# Antibody Fv designs against a DUF493 domain-containing protein from Desulfovibrionaceae

Target (residues written without a prefix): MLTDQALESLRKKLEECHEWPCRYMFKFIVPQEQSHQLCAVLDMMPACERASSSGKYVSITIEEKMSSPDEVVMIYQKASTVPGVLAL

Starting Fv (heavy chain H: and light chain L:, each numbered sequentially): VH: EVQLVESGGGLVQPGGSLRLSCAASGFTFSDSVMHWVRQAPGKGLEWVASITPSISLISYADSVKGRFTISADTSKNTAYLQMNSLRAEDTAVYYCARFTFDFDPDSDDDYSAYWGQGTLVTVSS VL: DIQMTQSPSSLSASVGDRVTITCRASQSVSYRGLAWYQQKPGKAPKLLIYSADDLKSGVPSRFSGSRSGTDFTLTISSLQPEDFATYYCQQITFLQILTFGQGTKVELK

Predicted starting complex, target first:
Amino acid sequence: MLTDQALESLRKKLEECHEWPCRYMFKFIVPQEQSHQLCAVLDMMPACERASSSGKYVSITIEEKMSSPDEVVMIYQKASTVPGVLAL
Amino acid sequence: EVQLVESGGGLVQPGGSLRLSCAASGFTFSDSVMHWVRQAPGKGLEWVASITPSISLISYADSVKGRFTISADTSKNTAYLQMNSLRAEDTAVYYCARFTFDFDPDSDDDYSAYWGQGTLVTVSS
Amino acid sequence: DIQMTQSPSSLSASVGDRVTITCRASQSVSYRGLAWYQQKPGKAPKLLIYSADDLKSGVPSRFSGSRSGTDFTLTISSLQPEDFATYYCQQITFLQILTFGQGTKVELK
């Protein structure tokens, strides 16, 4: 579960460190068996996918134009519902 | 070669402040997640804070929230832990750590853990 | 809010003994975020196992991990003198929050 403290910290930093709208780069590590679920949940196409050494994990990079910090936070909230996903 | 070197530990009175540094080398710092983990004498490992330097994604343990601030300077490949309002229970060895996945198909492992050697913080009157 | 409850807190064993250490998650977690560490006095922790049952390269094959539901187990099949140490389980969550078990100290009987 994604904590409210972590989301609030993220929102504050996004307001301070970015101009909006901007191109935002998401990076996730996901178990190989869950990679399609991640893309489906986000309704986004990855710019890059890389398999880990044994293929058990996939690194997924998504670059999208984001209108606001709240939009970015929403994407992280959706991603956090996928079992075993890690944000980078 | 991945290296993490902590510094800034020492003796401080309750209510005082210290700033810890973790100098990193051998990897792309801006794409990494950096962690502080502490261990009180004779006790277990306790996570303190994490930062993703490129986007300043930050998380804190409840025990340090509001008193400690994690930060990073990507130009110096260094993570920091500013510790304010220190208490006796903050006495510990503080480690910085990096946990990473490996994408080289020739590697034997998908995952590696790198730890510094730790820096001791003693909070005592 | 995941808690990792590790047991036992300590044990005494002889060289050659089979040692089993258990870590229970307070709720369902992905096993791919579960790791086991060994720590000796004055040293940083050393990764033994990741993804619940993947042995890190260079770690002796007497170490193994397993899982059943929210229970995760580290087994040392035949304890060696260098295995007297403290062992921790660790879970990592979505925003890179780490949760450690309390540790298990394995001592020479």

All structures and effects on binding are computed, not measured, and may be mistaken.

## 1. H:F103→W / H:D110→V

This mutant is a large predicted loss against the template, which is the starting Fv. Both edits lie in CDR-H3. H:F103 packs against I29, R50, A51, S52 and S59, mostly strand residues, while H:D110 hydrogen-bonds to the S52–S54 loop and rests on Y57. Tryptophan may be too bulky, and valine has no polar side chain to offer the serines. The mutant cannot be placed on the target reliably, so neither explanation can be checked.

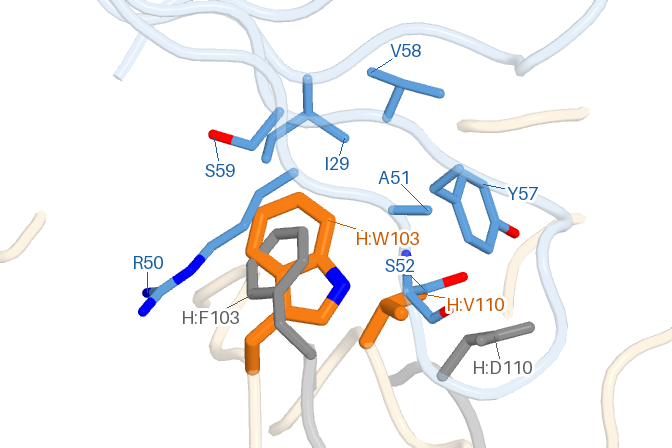
H:F103→W and H:D110→V near I29, R50–S52 and Y57–S59, with old side chains gray, new ones orange and target residues blue. The close-ups each come from a single predicted structure, whose polar contacts are dashed; the text goes by what most predictions agree on, which may be fewer bonds.

## 2. H:F101→I / L:S30→R

Predicted binding is weaker. The ring of H:F101 spans I29, Y57 and L86, linking the target's strands to its C-terminal loop. Isoleucine keeps the first two and touches S52, but no longer reaches L86. In CDR-L1, arginine packs on P83, which serine only grazes, and elsewhere H:T52 loses L88. Reduced cover of the hydrophobic C-terminal residues may outweigh the added contacts.

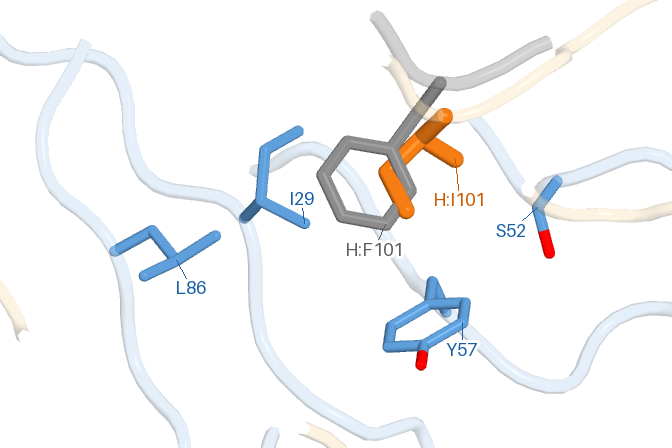
H:F101→I with I29, S52, Y57 and L86.

## 3. H:I58→V / L:I92→F

The pair comes out behind in the prediction. H:I58, in CDR-H2, only brushes the helix at A6, S9 and K13, and valine retains just the trace of K13. In CDR-L3, L:I92 packs on L86, whereas phenylalanine finds no lasting partner, perhaps because a rigid ring fits poorly there. The hydrogen bonds to S53 also rearrange: H:D102 and H:D104 lose backbone bonds, while H:S107 and H:D110 gain bonds.

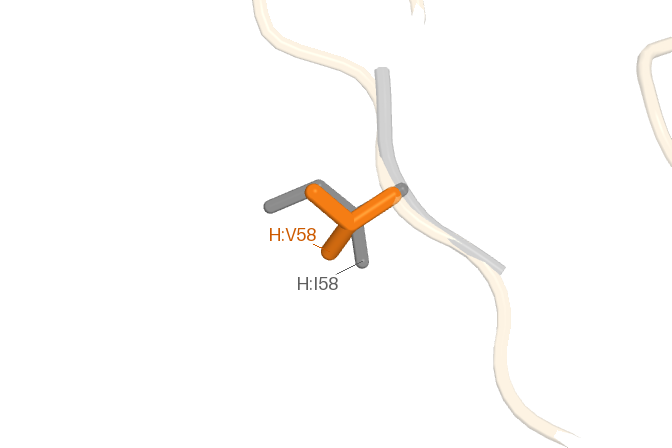
H:I58→V, with the old binder overlaid on the new pose and no target residue near enough to draw.

## 4. H:P105→L / H:D110→S

The modelled interaction gets much weaker. H:P105 barely meets S53, and leucine makes no steady contact. Serine at H:110 still touches Y57 but gives up all of the aspartate's hydrogen bonds to S52–S54, and H:D104 loses its bond to S53. New bonds from H:K65 to Q5 and L:S30 to G84 do not compensate. The loop probably needs the carboxylate, as mutant 1 also suggests, although removing proline could itself loosen CDR-H3.

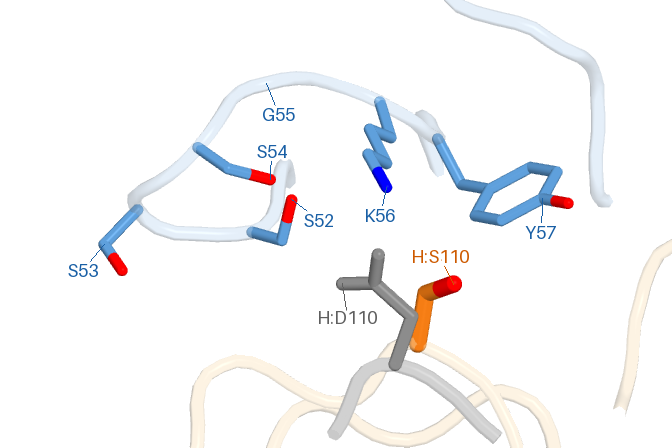
H:D110→S beside the S52–Y57 stretch.

## 5. H:D102→T / L:Q96→F

By the model, this mutant is less likely to bind. H:D102 holds S53 through both backbone and side chain, while threonine merely skims S52 and S53. In CDR-L3, phenylalanine replaces the hydrogen bond from L:Q96 to the A87 backbone with packing on L86 and L88. Those leucines suit an aromatic neighbour, but the packing apparently cannot repay hydrogen bonds lost at two sites.

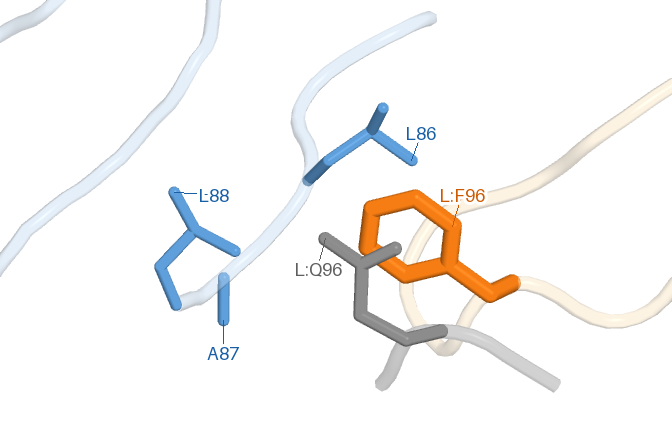
L:Q96→F with L86, A87 and L88.

## 6. L:T93→Y / L:Q96→N

These CDR-L3 edits give a predicted loss. Tyrosine trades threonine's faint contact with L86 for equally faint ones with L2, A6, A87 and L88. Asparagine, one methylene shorter than glutamine, does not make the A87 backbone bond.

The pose shifts as well, separating H:T52 from L88, H:F101 from Y57 and L:R32 from its salt-bridge partner E33. H:I55 gains M25, and H:K65 pairs with E16 but approaches the like-charged K13. The cost may therefore be spread across the interface.

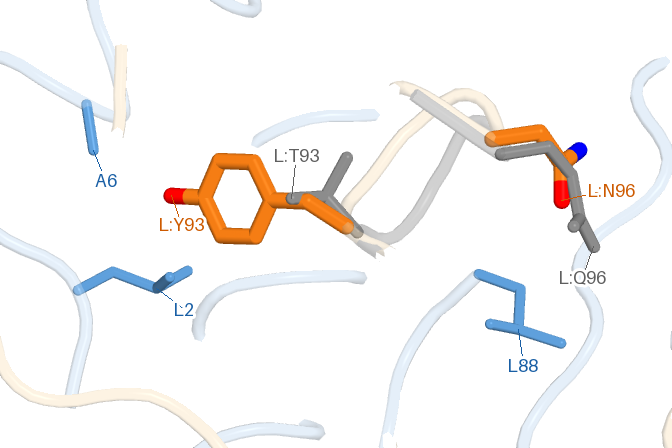
L:Q96→N and L:T93→Y near L2, A6 and L88, with the old binder overlaid on the new pose.

## 7. H:D104→N / L:D54→S

Predicted binding is essentially unchanged, and the template stays. Asparagine loses the backbone bond from H:104 to S53. In CDR-L2, serine still touches K56 but cannot form the aspartate's salt bridge. H:D102 also drops a bond to S53, and L:S51 its bond to Y57. However, H:D110 picks up both a salt bridge to K56 and a backbone bond to S53, which may explain the even result.

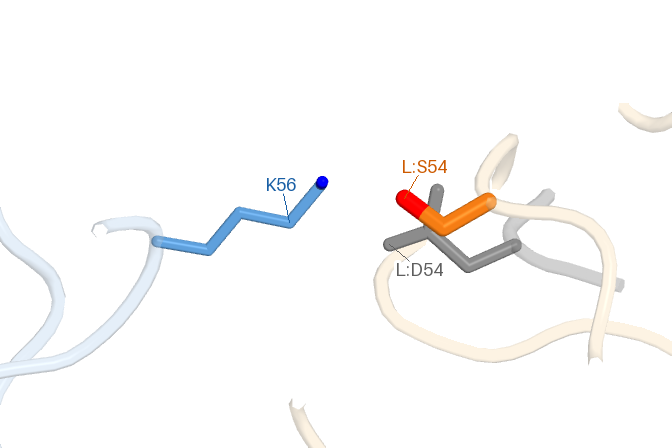
L:D54→S next to K56.

## 8. L:D54→E / L:Q96→I

The modelled interaction gets weaker. Glutamate preserves the K56 salt bridge and adds packing, so L:96 is the likelier cause. Isoleucine there cannot bond to the A87 backbone and hardly reaches L86, and nearby L:F94 loses its own backbone bond to A87. Extra packing of H:L57 on A6 and L:R32 on E33 does not rescue the mutant. Aromatic, shorter polar and aliphatic replacements for L:Q96 all give up the same bond.

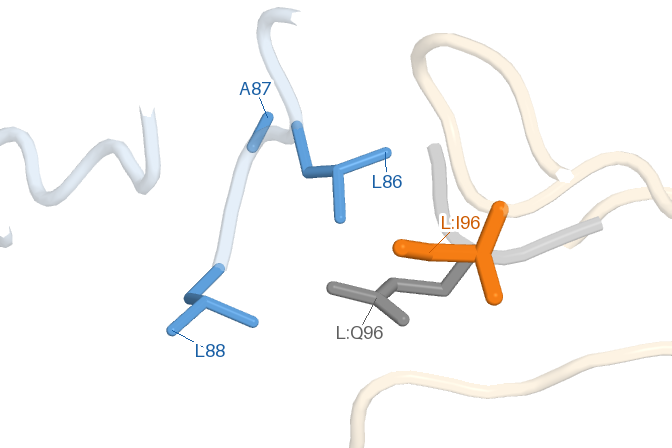
L:Q96→I beside L86, A87 and L88.

## 9. H:D31→K / L:R32→W

The prediction puts this mutant behind the template. In CDR-H1, lysine reverses the charge that pairs H:D31 with K27 and makes no steady contact. In CDR-L1, tryptophan keeps P31 and Y57, covers G84–L86 and bonds to the G84 backbone. It gives up the arginine's E33 salt bridge, K56 contact and backbone bond with Y57, and H:D109 loses its bond to S53. Broader packing seems a poor exchange for two charge pairs.

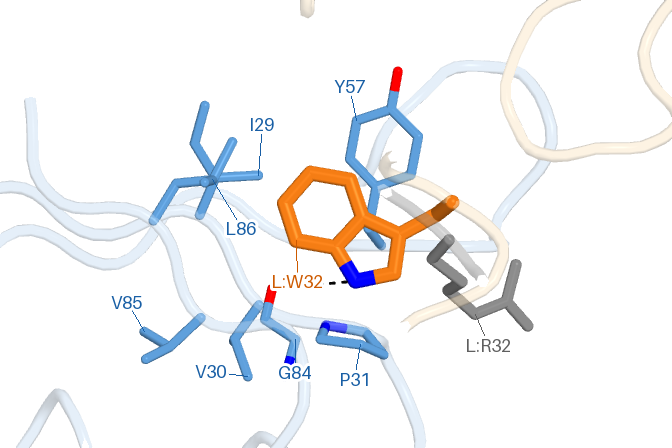
L:R32→W among I29–P31, Y57 and G84–L86.

## 10. H:F101→Y / L:D54→E

Predicted binding weakens despite the conservative edits. Tyrosine packs on the same I29, Y57 and L86 as phenylalanine, and glutamate again keeps the K56 salt bridge while adding packing. The contacts do not explain the result. A hydroxyl may be costly in this hydrophobic patch, but glutamate also appears in mutant 8 and could contribute to both losses.

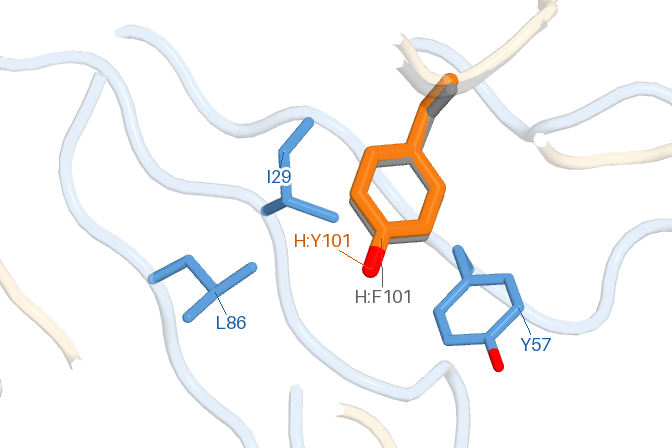
H:F101→Y against I29, Y57 and L86.

## 11. H:I58→M / H:F103→Q

Here the predicted loss is large. Methionine, like valine before it, only grazes K13. Glutamine at H:103 hydrogen-bonds to S59 but abandons the ring's packing across I29, R50–S52 and S59. L:R32 meanwhile switches from a backbone to a side-chain bond with Y57. The vacated surface is the most plausible cause, and together with mutant 1 it suggests a site sized for phenylalanine.

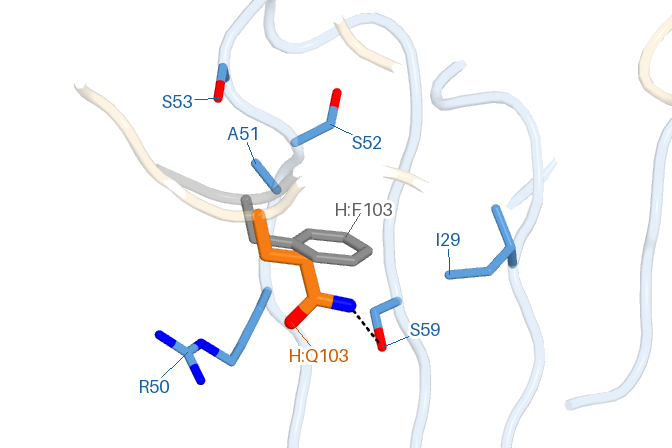
H:F103→Q with I29, R50–S53 and S59.

## 12. H:D109→N / L:L95→D

This mutant comes out ahead in the prediction and becomes the template. Asparagine keeps the backbone bond from H:109 to S53 while removing a charge from the acidic CDR-H3. In CDR-L3, L:L95 packs on L2 and A6. Aspartate keeps L2 and hydrogen-bonds to both the backbone and side chain of T3, just ahead of the helix, where a carboxylate is often well accommodated.

CDR-H2 also engages more: H:I55 packs on A87, H:L57 packs on A6, and H:S56 bonds to S9. These additions apparently outweigh the loss of backbone bonds from H:D102 and H:D104 to S53 and of L:I92 packing on L86, though neither edit is tested alone.

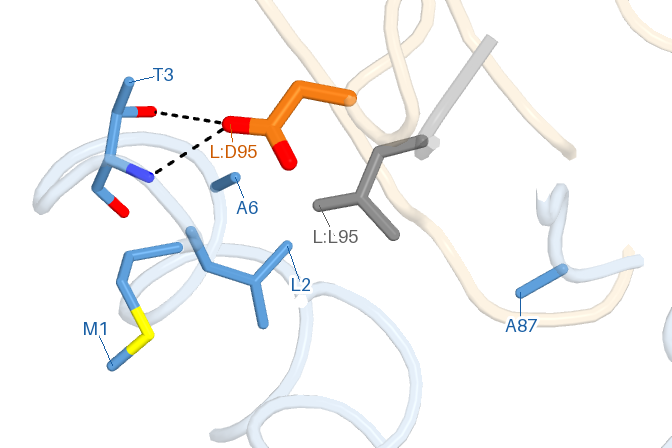
L:L95→D with M1, L2, T3, A6 and A87.

## 13. H:S107→Y / L:I92→M

Predicted binding is stronger again, and both edits join the template. H:S107 has a backbone bond to S53 in the previous template, which tyrosine reduces to a glancing contact. Methionine at L:92 restores the packing on L86, perhaps because its flexible chain reaches where the phenylalanine of mutant 3 does not. H:I55 and H:L57 also settle onto L10. The improvement plausibly comes from this added hydrophobic contact.

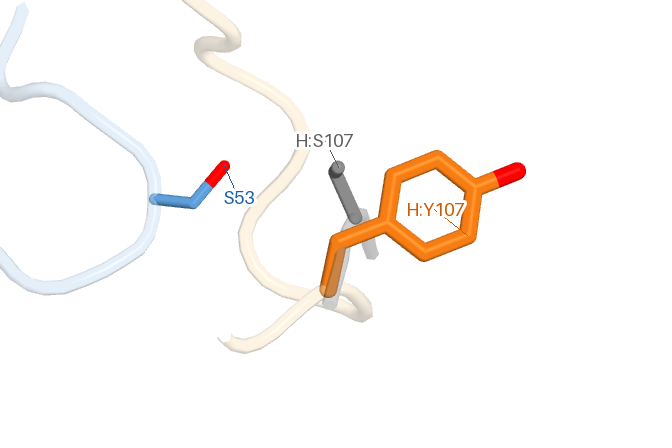
H:S107→Y near S53.

## 14. L:R32→I / L:T93→N

The model rates this mutant less likely to bind. Isoleucine keeps P31 and Y57 and adds G84, but like tryptophan it loses the E33 salt bridge and the backbone bond with Y57. Asparagine at L:93 touches L86 as lightly as threonine does. Further away, H:I55 leaves L10 and A87, and H:L57 exchanges L10 for L2, while L:D54 gains a bond to Y57. Both the missing charge pair and the looser CDR-H2 may matter.

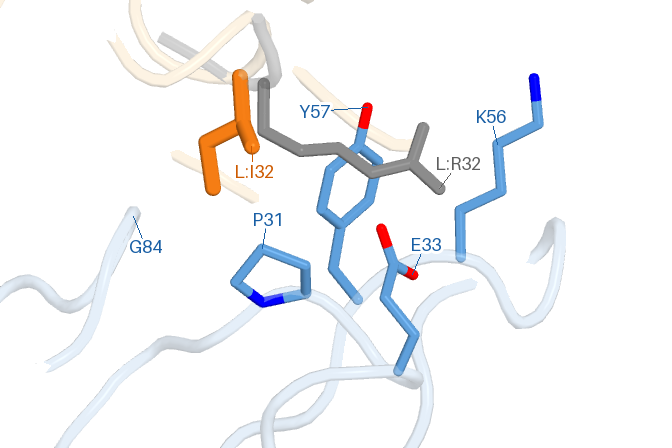
L:R32→I with P31, E33, K56, Y57 and G84.

## 15. H:I58→R / H:S59→A

The mutant falls far behind in the prediction. In the template, H:I58 now packs on S9 and bonds to it through the backbone, whereas arginine offers only a side-chain bond. Alanine loses the serine's light contact with Q5 and A6. Again H:I55 leaves L10 and A87, and H:L57 leaves L10. The edits appear to unseat CDR-H2 from the helix, possibly aided by placing a positive charge near K13.

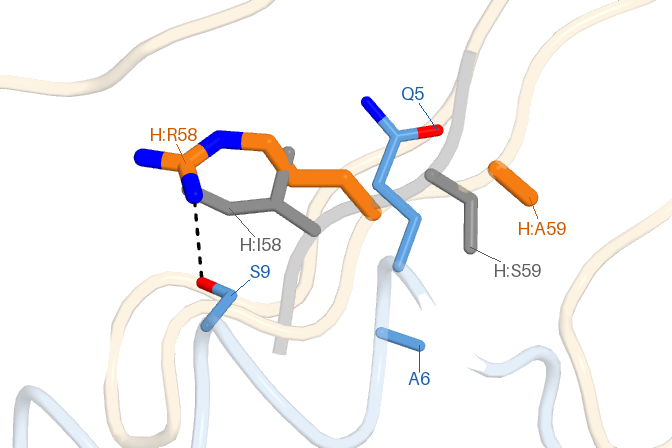
H:I58→R and H:S59→A facing Q5, A6 and S9.

## 16. L:V29→L / L:D95→E

The result is a predicted gain, and both edits are kept. Neither valine nor leucine at L:29 contacts the target steadily, so any effect there is probably indirect, through the shape of CDR-L1. Glutamate at L:95 keeps L2 and the T3 backbone bond, loses the bond to the T3 side chain and regains A6. It seems to combine the original leucine's packing with the aspartate's polar grip.

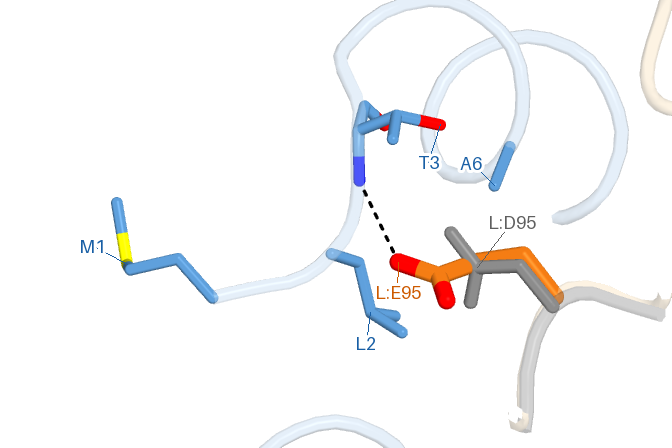
L:D95→E with M1, L2, T3 and A6.

## What the predictions favor

Mutant 16 is the best design overall, with a confidently modelled interface and much stronger predicted binding than the start. It carries H:S107→Y / H:D109→N / L:V29→L / L:I92→M / L:L95→E.

Final Fv: VH: EVQLVESGGGLVQPGGSLRLSCAASGFTFSDSVMHWVRQAPGKGLEWVASITPSISLISYADSVKGRFTISADTSKNTAYLQMNSLRAEDTAVYYCARFTFDFDPDYDNDYSAYWGQGTLVTVSS VL: DIQMTQSPSSLSASVGDRVTITCRASQSLSYRGLAWYQQKPGKAPKLLIYSADDLKSGVPSRFSGSRSGTDFTLTISSLQPEDFATYYCQQMTFEQILTFGQGTKVELK

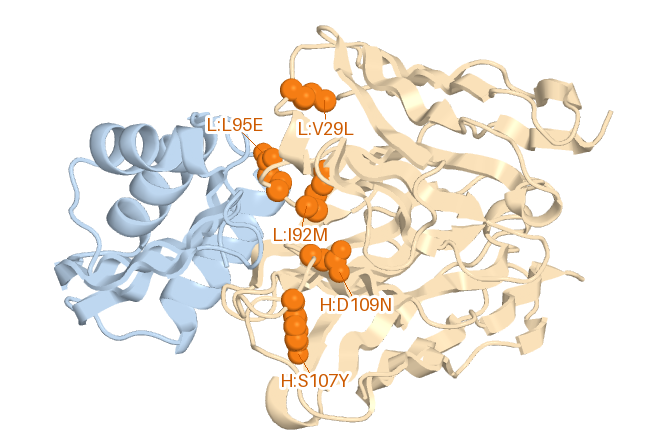
The final complex, with the target pale blue, the binder pale orange and side chains that differ from the start as orange spheres.

Since every mutant carries two edits, preferences at single positions are inferences. The predictions favor phenylalanine at H:101 and H:103, covering I29 and its neighbours, and aspartate at H:110, hydrogen-bonding to the S52–S54 loop. Mutants that alter H:F103 or H:D110 all suffer large predicted losses.

The target's terminal regions favor hydrophobic cover. L:F94, never edited, lies across L2, A79, S80 and V85–A87, flexible L:M92 meets L86, and H:I55 and H:L57 share L10, with H:I58 alongside on S9. At L:95, an acidic side chain suits T3, ideally one long enough to pack on A6 too.

The model also favors keeping H:D31 opposite K27 and L:R32 opposite E33, while the salt bridge from L:D54 to K56 looks replaceable. Glutamine remains the safest choice at L:96, although its A87 bond is absent from the final interface. The changes to avoid are those that trade hydrogen bonds or charge pairs for extra packing, resize or add polarity to the two CDR-H3 rings, or pull CDR-H2 away from L10.